Researcher: How does a binder grip a surface where exposed tryptophans and leucines lie among charged side chains? It has to cover the greasy parts without leaving a buried charge unpaired. That is the problem on this RES family NAD+ phosphorylase from Gammaproteobacteria.

The target sequence is: MRQTPRSQAPSWRLSHRRAFRVAKANYADSVEVLLSGDGAREWGGRFNSPGSRAVYCSTTLSLAALEILVHAPRLNVLPEYRFLEVNVPDWAIEHLDRADLGEDTVALGDRRLGAKGILGFSAPSFVNRFERNLVLNPEHPDFRKLVTHGKIQPFPFDRRLLTR

The starting nanobody, numbered sequentially rather than by an antibody scheme, is: QVQLQESGGGLVQAGGSLRLSCAVSGIDIDDAINYWYRQAPGKQRELVAIIVSEYLKDYADSAKGRFTISRDNTKNTVYLQMDNLKPEDTAVYYCNAELGPTDYWGQGTQVTVSS

The predicted pose of the binder on its target:
């Protein structure tokens, strides 16, 4: 669902980044849980060390599905997933190019997630380099003020994708 | 009930400086997102600067490097420090506070930069 800015705003204020937070249903009981970064804090991720919170989002639901499936290449059973649309002001996001991504994406992410001058960053997906993922800092002091969201919805997979 | 009052405008020579103030009553500026806009004669209103907190600020390209937005929560006041002013900065400057779905506007203060 679109979170439309007010009329009369300049174009850069109207520029919001829509993304989708997709998680297993047992990590999707509430918006607070979905946006907590608890899973990333416990297990780490491509852009964060264990102990650091991060909210991983994809700019499209199809990309989110691909990101999930890359970790389950031959399984005919996946847990139930749910998703939440989020919207963030684009000016508060650092947009990384492929050239900005070095060998140590964990260190790169930890530095940016520790920086208070940005809400998070986007990077080209390693699964589909023509699309972008978004990594948000849920501990940023302005997170609640700037991040808006829709309602939690089921995220089903077509069964044919799971039995390939 | 919510009022925003700009002050600090005036006439200044090119290369000079001014500091605008926006005194806010009726809301806590720490709960809001605060903006400075400007409107020159015959032009559309344009955003100059935004402050969400001490951590997150942004500027229009025309203001970067010359203008600094800040606020003082104890005085409930938002500021715009304008340095190296140019004639094209001449405009009425307005402050705005966004609290949830609502925008509050000041009446504006004139800034005139002579060459």
């Amino acid at each position: 669902m679109r979170q439309t800015p007010r009329s009369q705003a300049p174009s850069w204020r109207l520029s919001h980044r829509r993304a989708f937070r997709v998680a297993k249903a047992n990590y999707a009981d509430s918006v607070e849980v979905l946006l907590s970064g608890d899973g990333a804090r416990e297990w780490g991720g491509r852009f964060n060390s264990p102990g650091s919170r991060a909210v991983y989002c994809s700019t499209t639901l199809s990309l989110a599905a691909l990101e999930i499936l890359v970790h389950a290449p031959r399984l005919n059973v996946l847990p139930e997933y749910r998703f939440l649309e989020v919207n963030v002001p684009d000016w508060a996001i650092e947009h990384l190019d492929r050239a900005d991504l070095g060998e140590d994406t964990v260190a790169l992410g930890d530095r940016r997630l520790g920086a208070k001058g940005i809400l998070g960053f986007s990077a080209p997906s390693f699964v589909n380099r023509f699309e972008r993922n978004l990594v948000l800092n849920p501990e940023h002091p302005d997170f609640r003020k700037l991040v808006t969201h829709g309602k939690i919805q089921p995220f089903p997979f077509d069964r044919r994708l799971l039995t390939r | 009930q919510v009022q925003l009052q700009e002050s600090g405008g005036g006439l200044v020579q090119a290369g000079g400086s001014l500091r605008l103030s926006c005194a806010v009553s009726g809301i806590d500026i720490d709960d809001a997102i605060n903006y400075w806009y400007r409107q020159a004669p015959g032009k559309q209103r344009e955003l100059v600067a935004i402050i969400v907190s001490e951590y997150l600020k942004d500027y229009a390209d025309s203001a970067k490097g010359r203008f600094t937005i800040s606020r003082d929560n104890t005085k409930n006041t938002v500021y715009l420090q304008m340095d190296n002013l140019k004639p094209e900065d001449t405009a009425v400057y307005y402050c705005n506070a966004e609290l949830g779905p609502t925008d509050y506007w000041g009446q504006g203060t004139q800034v005139t930069v002579s060459s």

Modeller: All the structures and binding effects here are predictions; none is measured. Initially, the binder's CDR2 lies against target W91 and the stretch from H140 to L146. Its framework meets target P10 and W12, while CDR3 forms salt bridges with target R6 and R13.

Researcher: Is Y55E/D103I predicted to be deleterious to binding?

Modeller: Yes, severely. In the parent, the best design so far, binder Y55 rests against target K116 and P141, and binder D103 pairs with target R6. The candidate has no reliable placement, so its contacts are unknown, but it gives up both an aromatic ring and a pairing charge.

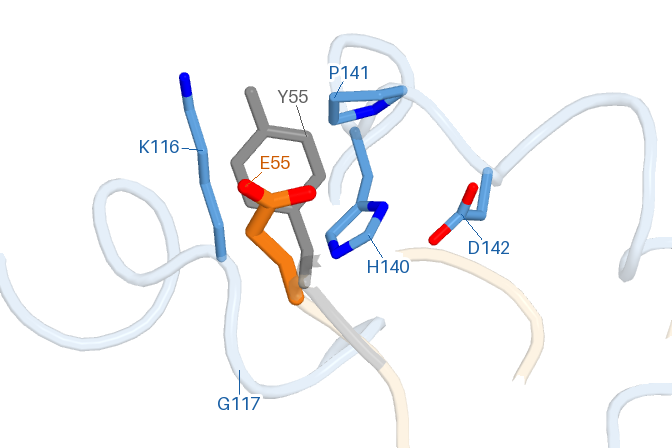
Y55E overlaid on the parent's pose near target K116, P141 and D142, with the old side chain gray, the new one orange and target residues blue. Dashes in these pictures mark polar contacts in a single prediction; the text counts only contacts that most of the models share.

Researcher: Does Y35D/Y55E/T102E give better predicted affinity than the parent has?

Modeller: No, far poorer, and its position is uncertain. Binder Y35 in CDR1 originally hydrogen-bonds to target R13, while T102 only grazes target R6. Acids might seem suited to these arginines and K116, but they may not make up for the lost tyrosine rings.

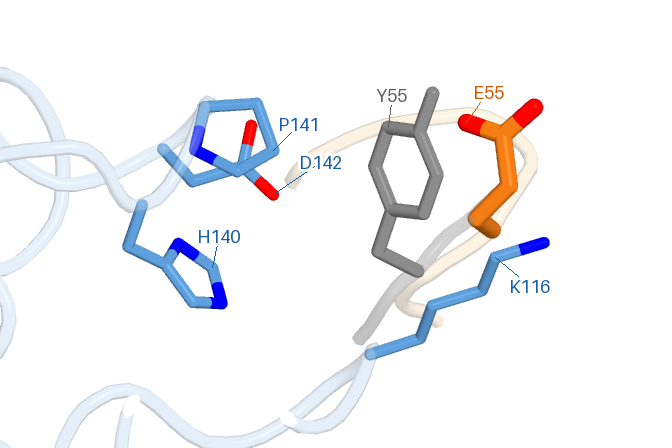
Y55E beside target K116, P141 and D142.

Researcher: Does S53R/Y55D/K57G improve modelled binding?

Modeller: No, it makes it much worse, with no dependable binding arrangement. The parent's S53 hydrogen-bonds to target D142, and its K57 just brushes target W91. Arginine could crowd the serine's spot, aspartate lacks the ring, and glycine may loosen CDR2; these effects cannot be separated.

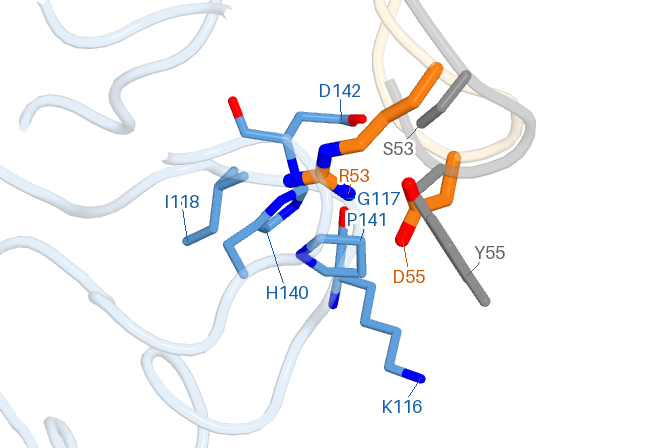
Y55D and S53R overlaid on the parent's pose near target K116, P141 and D142.

Researcher: Is Y35R/I50F/D103I expected to harm binding?

Modeller: Yes, greatly, and the complex is too uncertain to read. Arginine at binder 35 could repel target R13, and phenylalanine may be too bulky where binder I50 meets target W12 and W91. The acid that pairs with target R6 goes too.

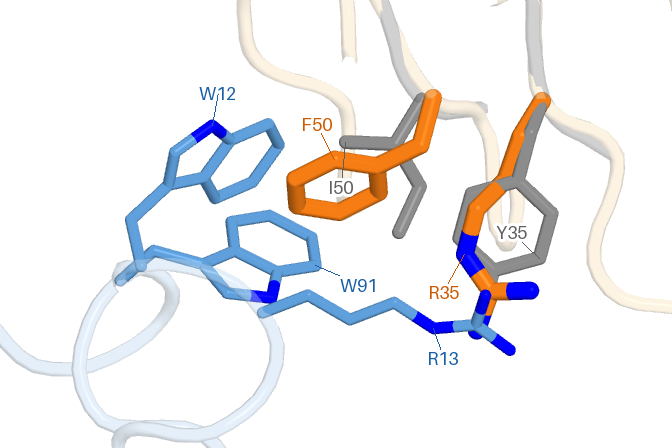
I50F and Y35R overlaid on the parent's pose near target W12, R13 and W91.

Researcher: Does V52N/K57N/T102I raise the predicted affinity?

Modeller: No, it falls sharply, and no trustworthy pose emerges. Binder V52 nestles among target W91, D142, K145 and L146, with a backbone hydrogen bond to K145. Burying a polar amide there is the likeliest problem, since the other two positions hardly reach the target.

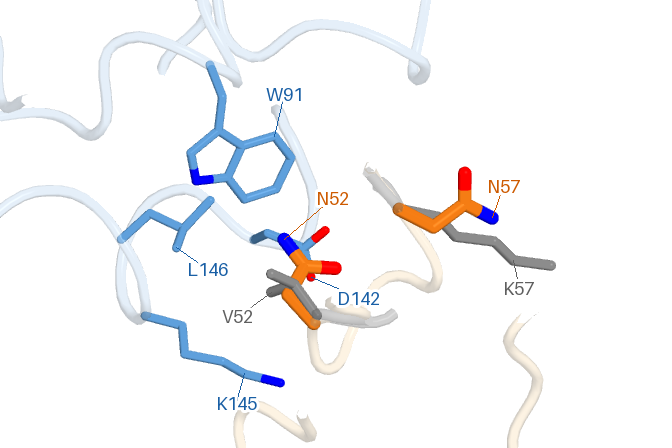
V52N and K57N overlaid on the parent's pose near target W91, K145 and L146.

Researcher: Does D31G/E98D help binding in the prediction?

Modeller: No, it makes it worse. Binder 31 skims target K145 either way, but the shorter acid at binder 98 pairs with target R6 instead of R13. Binder I33, Y37 and D103 also lose packing against target K145, P10 and R6, respectively. Keeping the charge does not keep the geometry.

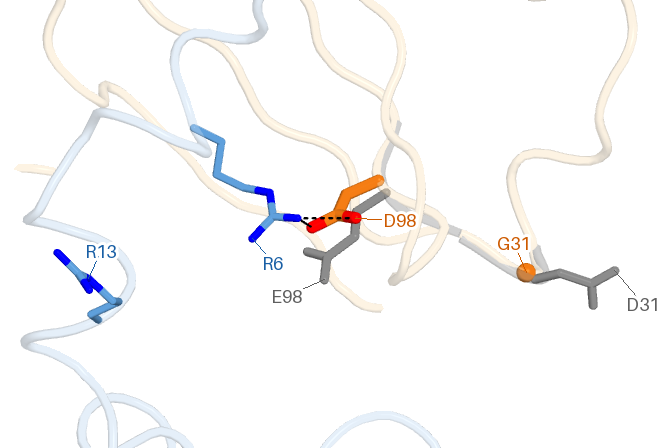
E98D and D31G, with target R6 and R13.

Researcher: Is L56M/D58Y/D103Q deleterious to predicted binding?

Modeller: No, it is advantageous, and becomes the parent. Binder M56 keeps leucine's contacts with target W91, G117, I118, H140 and D142, and adds A92 and L146. Binder Y58 covers target L14 as well as W91, while Q103 trades the salt bridge with target R6 for a hydrogen bond to R13.

The binder also shifts, bringing its framework Y37 and R45 onto target W12, and L47 onto target L14. Fuller coverage of the nonpolar surface plausibly explains the gain, though no single substitution can take the credit.

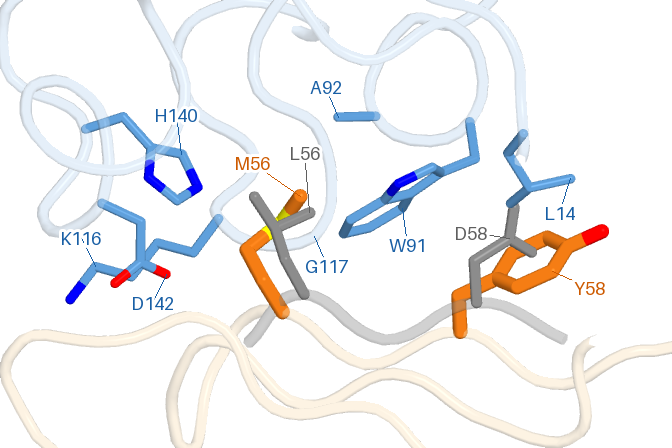
L56M and D58Y near target L14, W91, A92 and H140.

Researcher: Does V52K/Y58F/E98K have better computed affinity than this new parent?

Modeller: No, far poorer, with no credible placement. Lysine at binder 52 would put a charge into a largely nonpolar niche beside target K145. Binder Y58 also loses its hydroxyl, and E98, now without a steady partner, reverses charge.

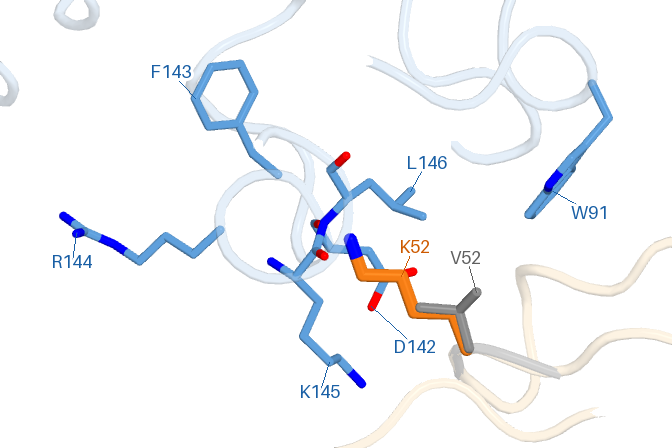
V52K overlaid on the parent's pose near target W91, D142, K145 and L146.

Researcher: Does D30E/M56I/K57T improve predicted binding?

Modeller: No, it makes it much worse. Binder E30 keeps the backbone hydrogen bond to target K145, and T57 loses only a glancing contact. But I56 retains just target D142 from methionine's pocket, and the binder shifts, pulling its Y55 off target K116 and Y58 off L14. Isoleucine, branched near the backbone, may lack the necessary reach.

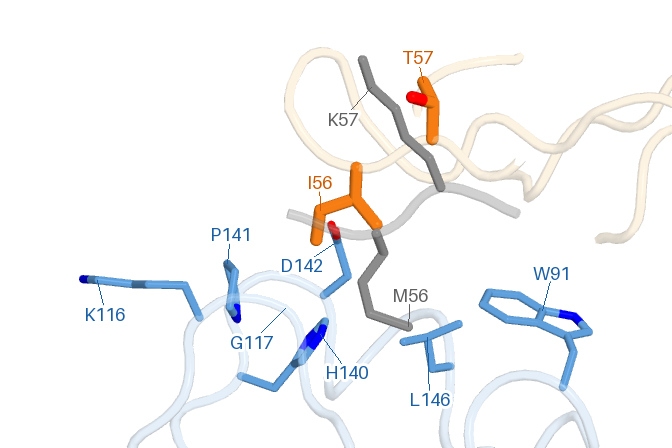
M56I and K57T near target W91, H140, D142 and L146.

Researcher: Is S53K/Y55T/Y58W predicted to be harmful?

Modeller: Yes, very, and its pose is unreliable. These CDR2 substitutions lengthen the partner of target D142, remove the ring from target K116 and P141, and enlarge the one over target L14 and W91. Any of them could spoil the fit.

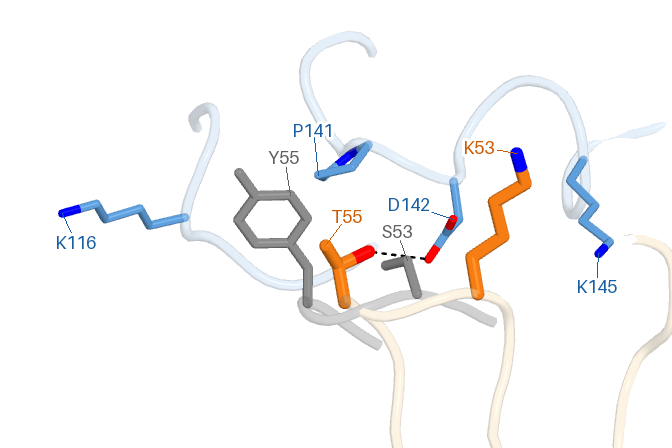
Y55T and S53K near target K116, P141, D142 and K145.

Researcher: Does S53N/Y58L give better modelled affinity?

Modeller: No, poorer. Binder N53 still hydrogen-bonds to target D142, but L58 touches W91 without reaching L14. The binder moves, and its Y55 leaves target K116 and P141. Binder Y35 picks up target L14 and W91, apparently without compensating.

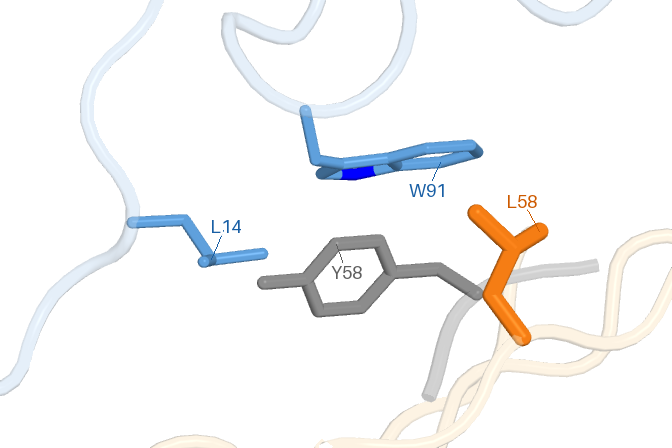
Y58L beside target L14 and W91.

Researcher: Does Y55F/Y58F improve the predicted binding?

Modeller: No, it's roughly neutral, and the parent stays. Binder F55 still lies against target K116 and P141, and F58 against W91, although it loses L14. This suggests that the rings matter more than their hydroxyls, and that the L14 contact from binder 58 is dispensable.

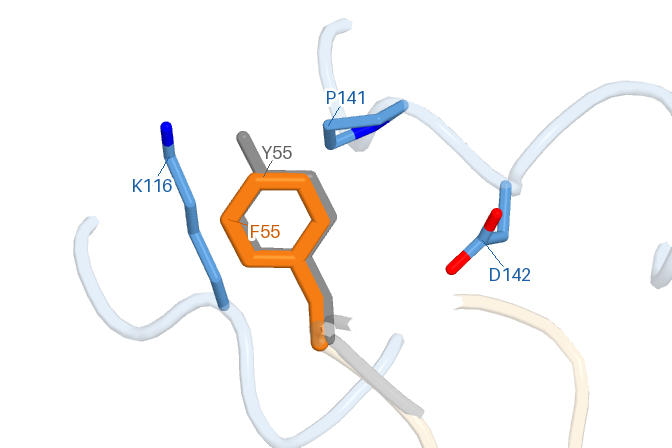
Y55F beside target K116, P141 and D142.

Researcher: Is Y35D/Y55T deleterious in the model?

Modeller: Yes, deleterious. Binder 35 has no lasting contact before or after. Binder T55 loses the tyrosine's hold on target K116 and P141, and neighbouring M56 slips off target H140. That points to the missing ring, though an indirect effect of Y35D remains possible.

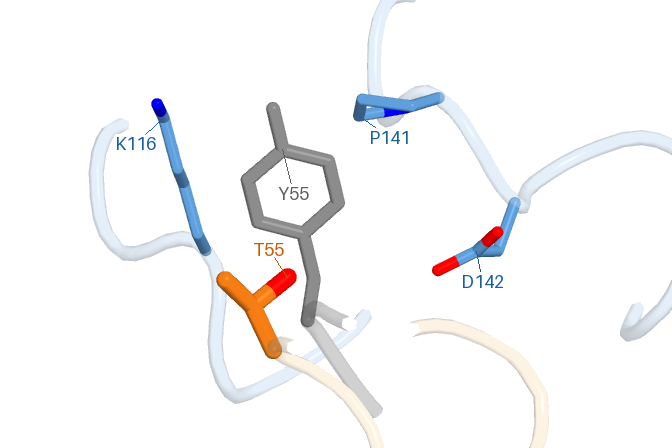
Y55T beside target K116, P141 and D142.

Researcher: Does N34I/K57I give better predicted affinity than the parent has?

Modeller: Yes, better affinity, and it becomes the parent. Binder 34 in CDR1 stays clear of the target, and 57 in CDR2 still only grazes target W91. Binder Y37 gains a hydrogen bond to target R13, while Q103 loses some packing there. The contacts hardly explain the gain; the isoleucines might steady the binder's own structure.

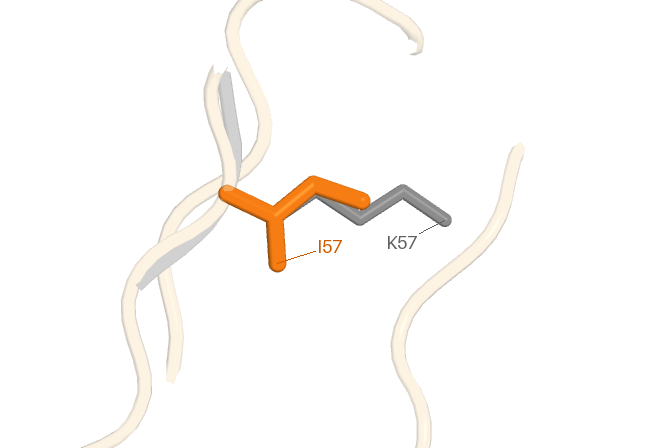
K57I, with no target residue close enough to be drawn.

Researcher: Does I33Y/Y55H/N96T strengthen computed binding?

Modeller: No, it weakens it greatly. Binder Y33 leans on target L146, previously just brushed, but H55 keeps only target P141, and T96 loses asparagine's hydrogen bond to target R13. In the shifted pose, binder Y37 also loses its bond to R13, and M56 leaves target I118 and D142. Histidine may be too small or polar to replace tyrosine, though it is not tested alone.

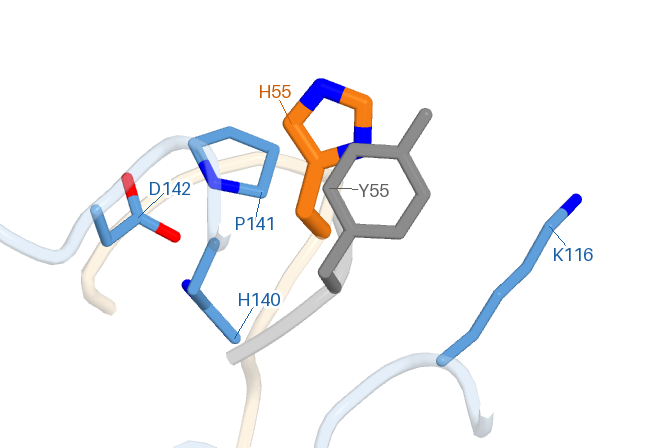
Y55H beside target K116, P141 and D142.

Researcher: Is M56Q/P101A expected to be deleterious?

Modeller: Yes, strongly. Binder 101 in CDR3 makes no steady contact either way. Q56 keeps only target D142, and the binder shifts, losing contacts with target L14 and K116. Glutamine is about as long as methionine, so this pocket seems to need nonpolar character as well as reach.

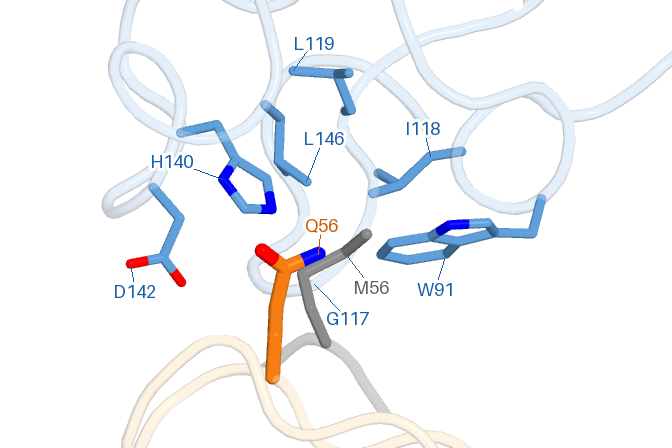
M56Q near target W91, I118, H140, D142 and L146.

Researcher: Does S53Y/M56I/Y58G give higher predicted affinity?

Modeller: No, much lower, with no clear way of sitting on the target. It puts bulk beside target D142, replaces the pocket-filling methionine with a branched residue, and strips a ring from target W91. Each could contribute.

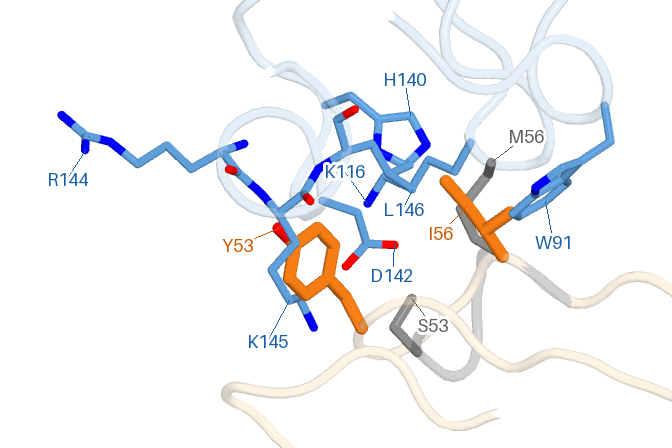
M56I and S53Y overlaid on the parent's pose near target W91, H140 and D142.

Researcher: Does I33V/S53V/Y58F improve modelled binding?

Modeller: No, it makes it far worse. Binder V33 gains packing against target W91 and K145, but V53 cannot hydrogen-bond to target D142, and F58 loses L14. The pose moves, drawing binder M56 off target W91 and D142. Since Y58F is tolerated alongside Y55F, suspicion falls on the valines, particularly the one replacing serine's hydroxyl.

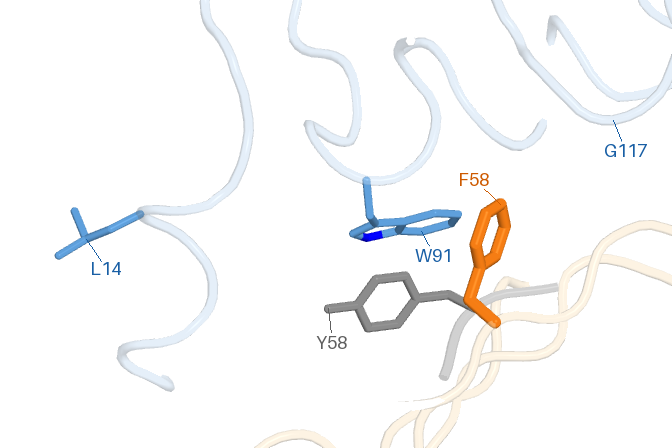
Y58F near target L14, W91 and G117.

Researcher: Which design comes out best overall?

Modeller: The one carrying N34I/L56M/K57I/D58Y/D103Q. Its predicted binding is far better than the starting design's, and its interface is modelled with confidence.

Its sequence is: QVQLQESGGGLVQAGGSLRLSCAVSGIDIDDAIIYWYRQAPGKQRELVAIIVSEYMIYYADSAKGRFTISRDNTKNTVYLQMDNLKPEDTAVYYCNAELGPTQYWGQGTQVTVSS

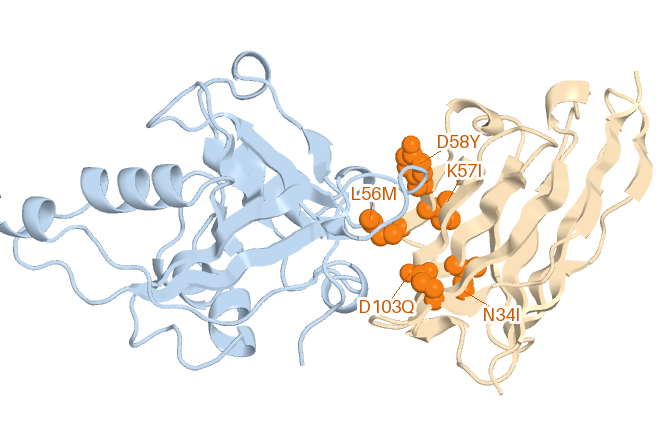
The whole final complex, with the target pale blue, the binder pale orange and side chains differing from the start as orange spheres.

Researcher: What does this target want from a binder?

Modeller: The predictions favor a closely fitted CDR2. Binder 56 wants a flexible nonpolar side chain, preferably methionine, in the pocket by target W91, I118 and L146. Binder 55 and 58 favor tyrosine or phenylalanine, against target K116 and P141 and against W91, respectively. Compact nonpolar residues suit 50 and 52, and serine at 53 supplies a hydrogen bond to target D142.

Around that core, the binder's framework covers target W12 and L14, and its Y37, N96 and Q103 hydrogen-bond to target R13. The isoleucines at 34 and 57 are favored as a pair, for unclear reasons.

Because the substitutions come in groups, the warnings are inferences: avoid polar or charged residues at 52, bulk or a lost hydrogen bond at 53, isoleucine or glutamine at 56, and removing the rings at 55 and 58. Adding an acid merely because a basic target residue is nearby finds no support in these predictions.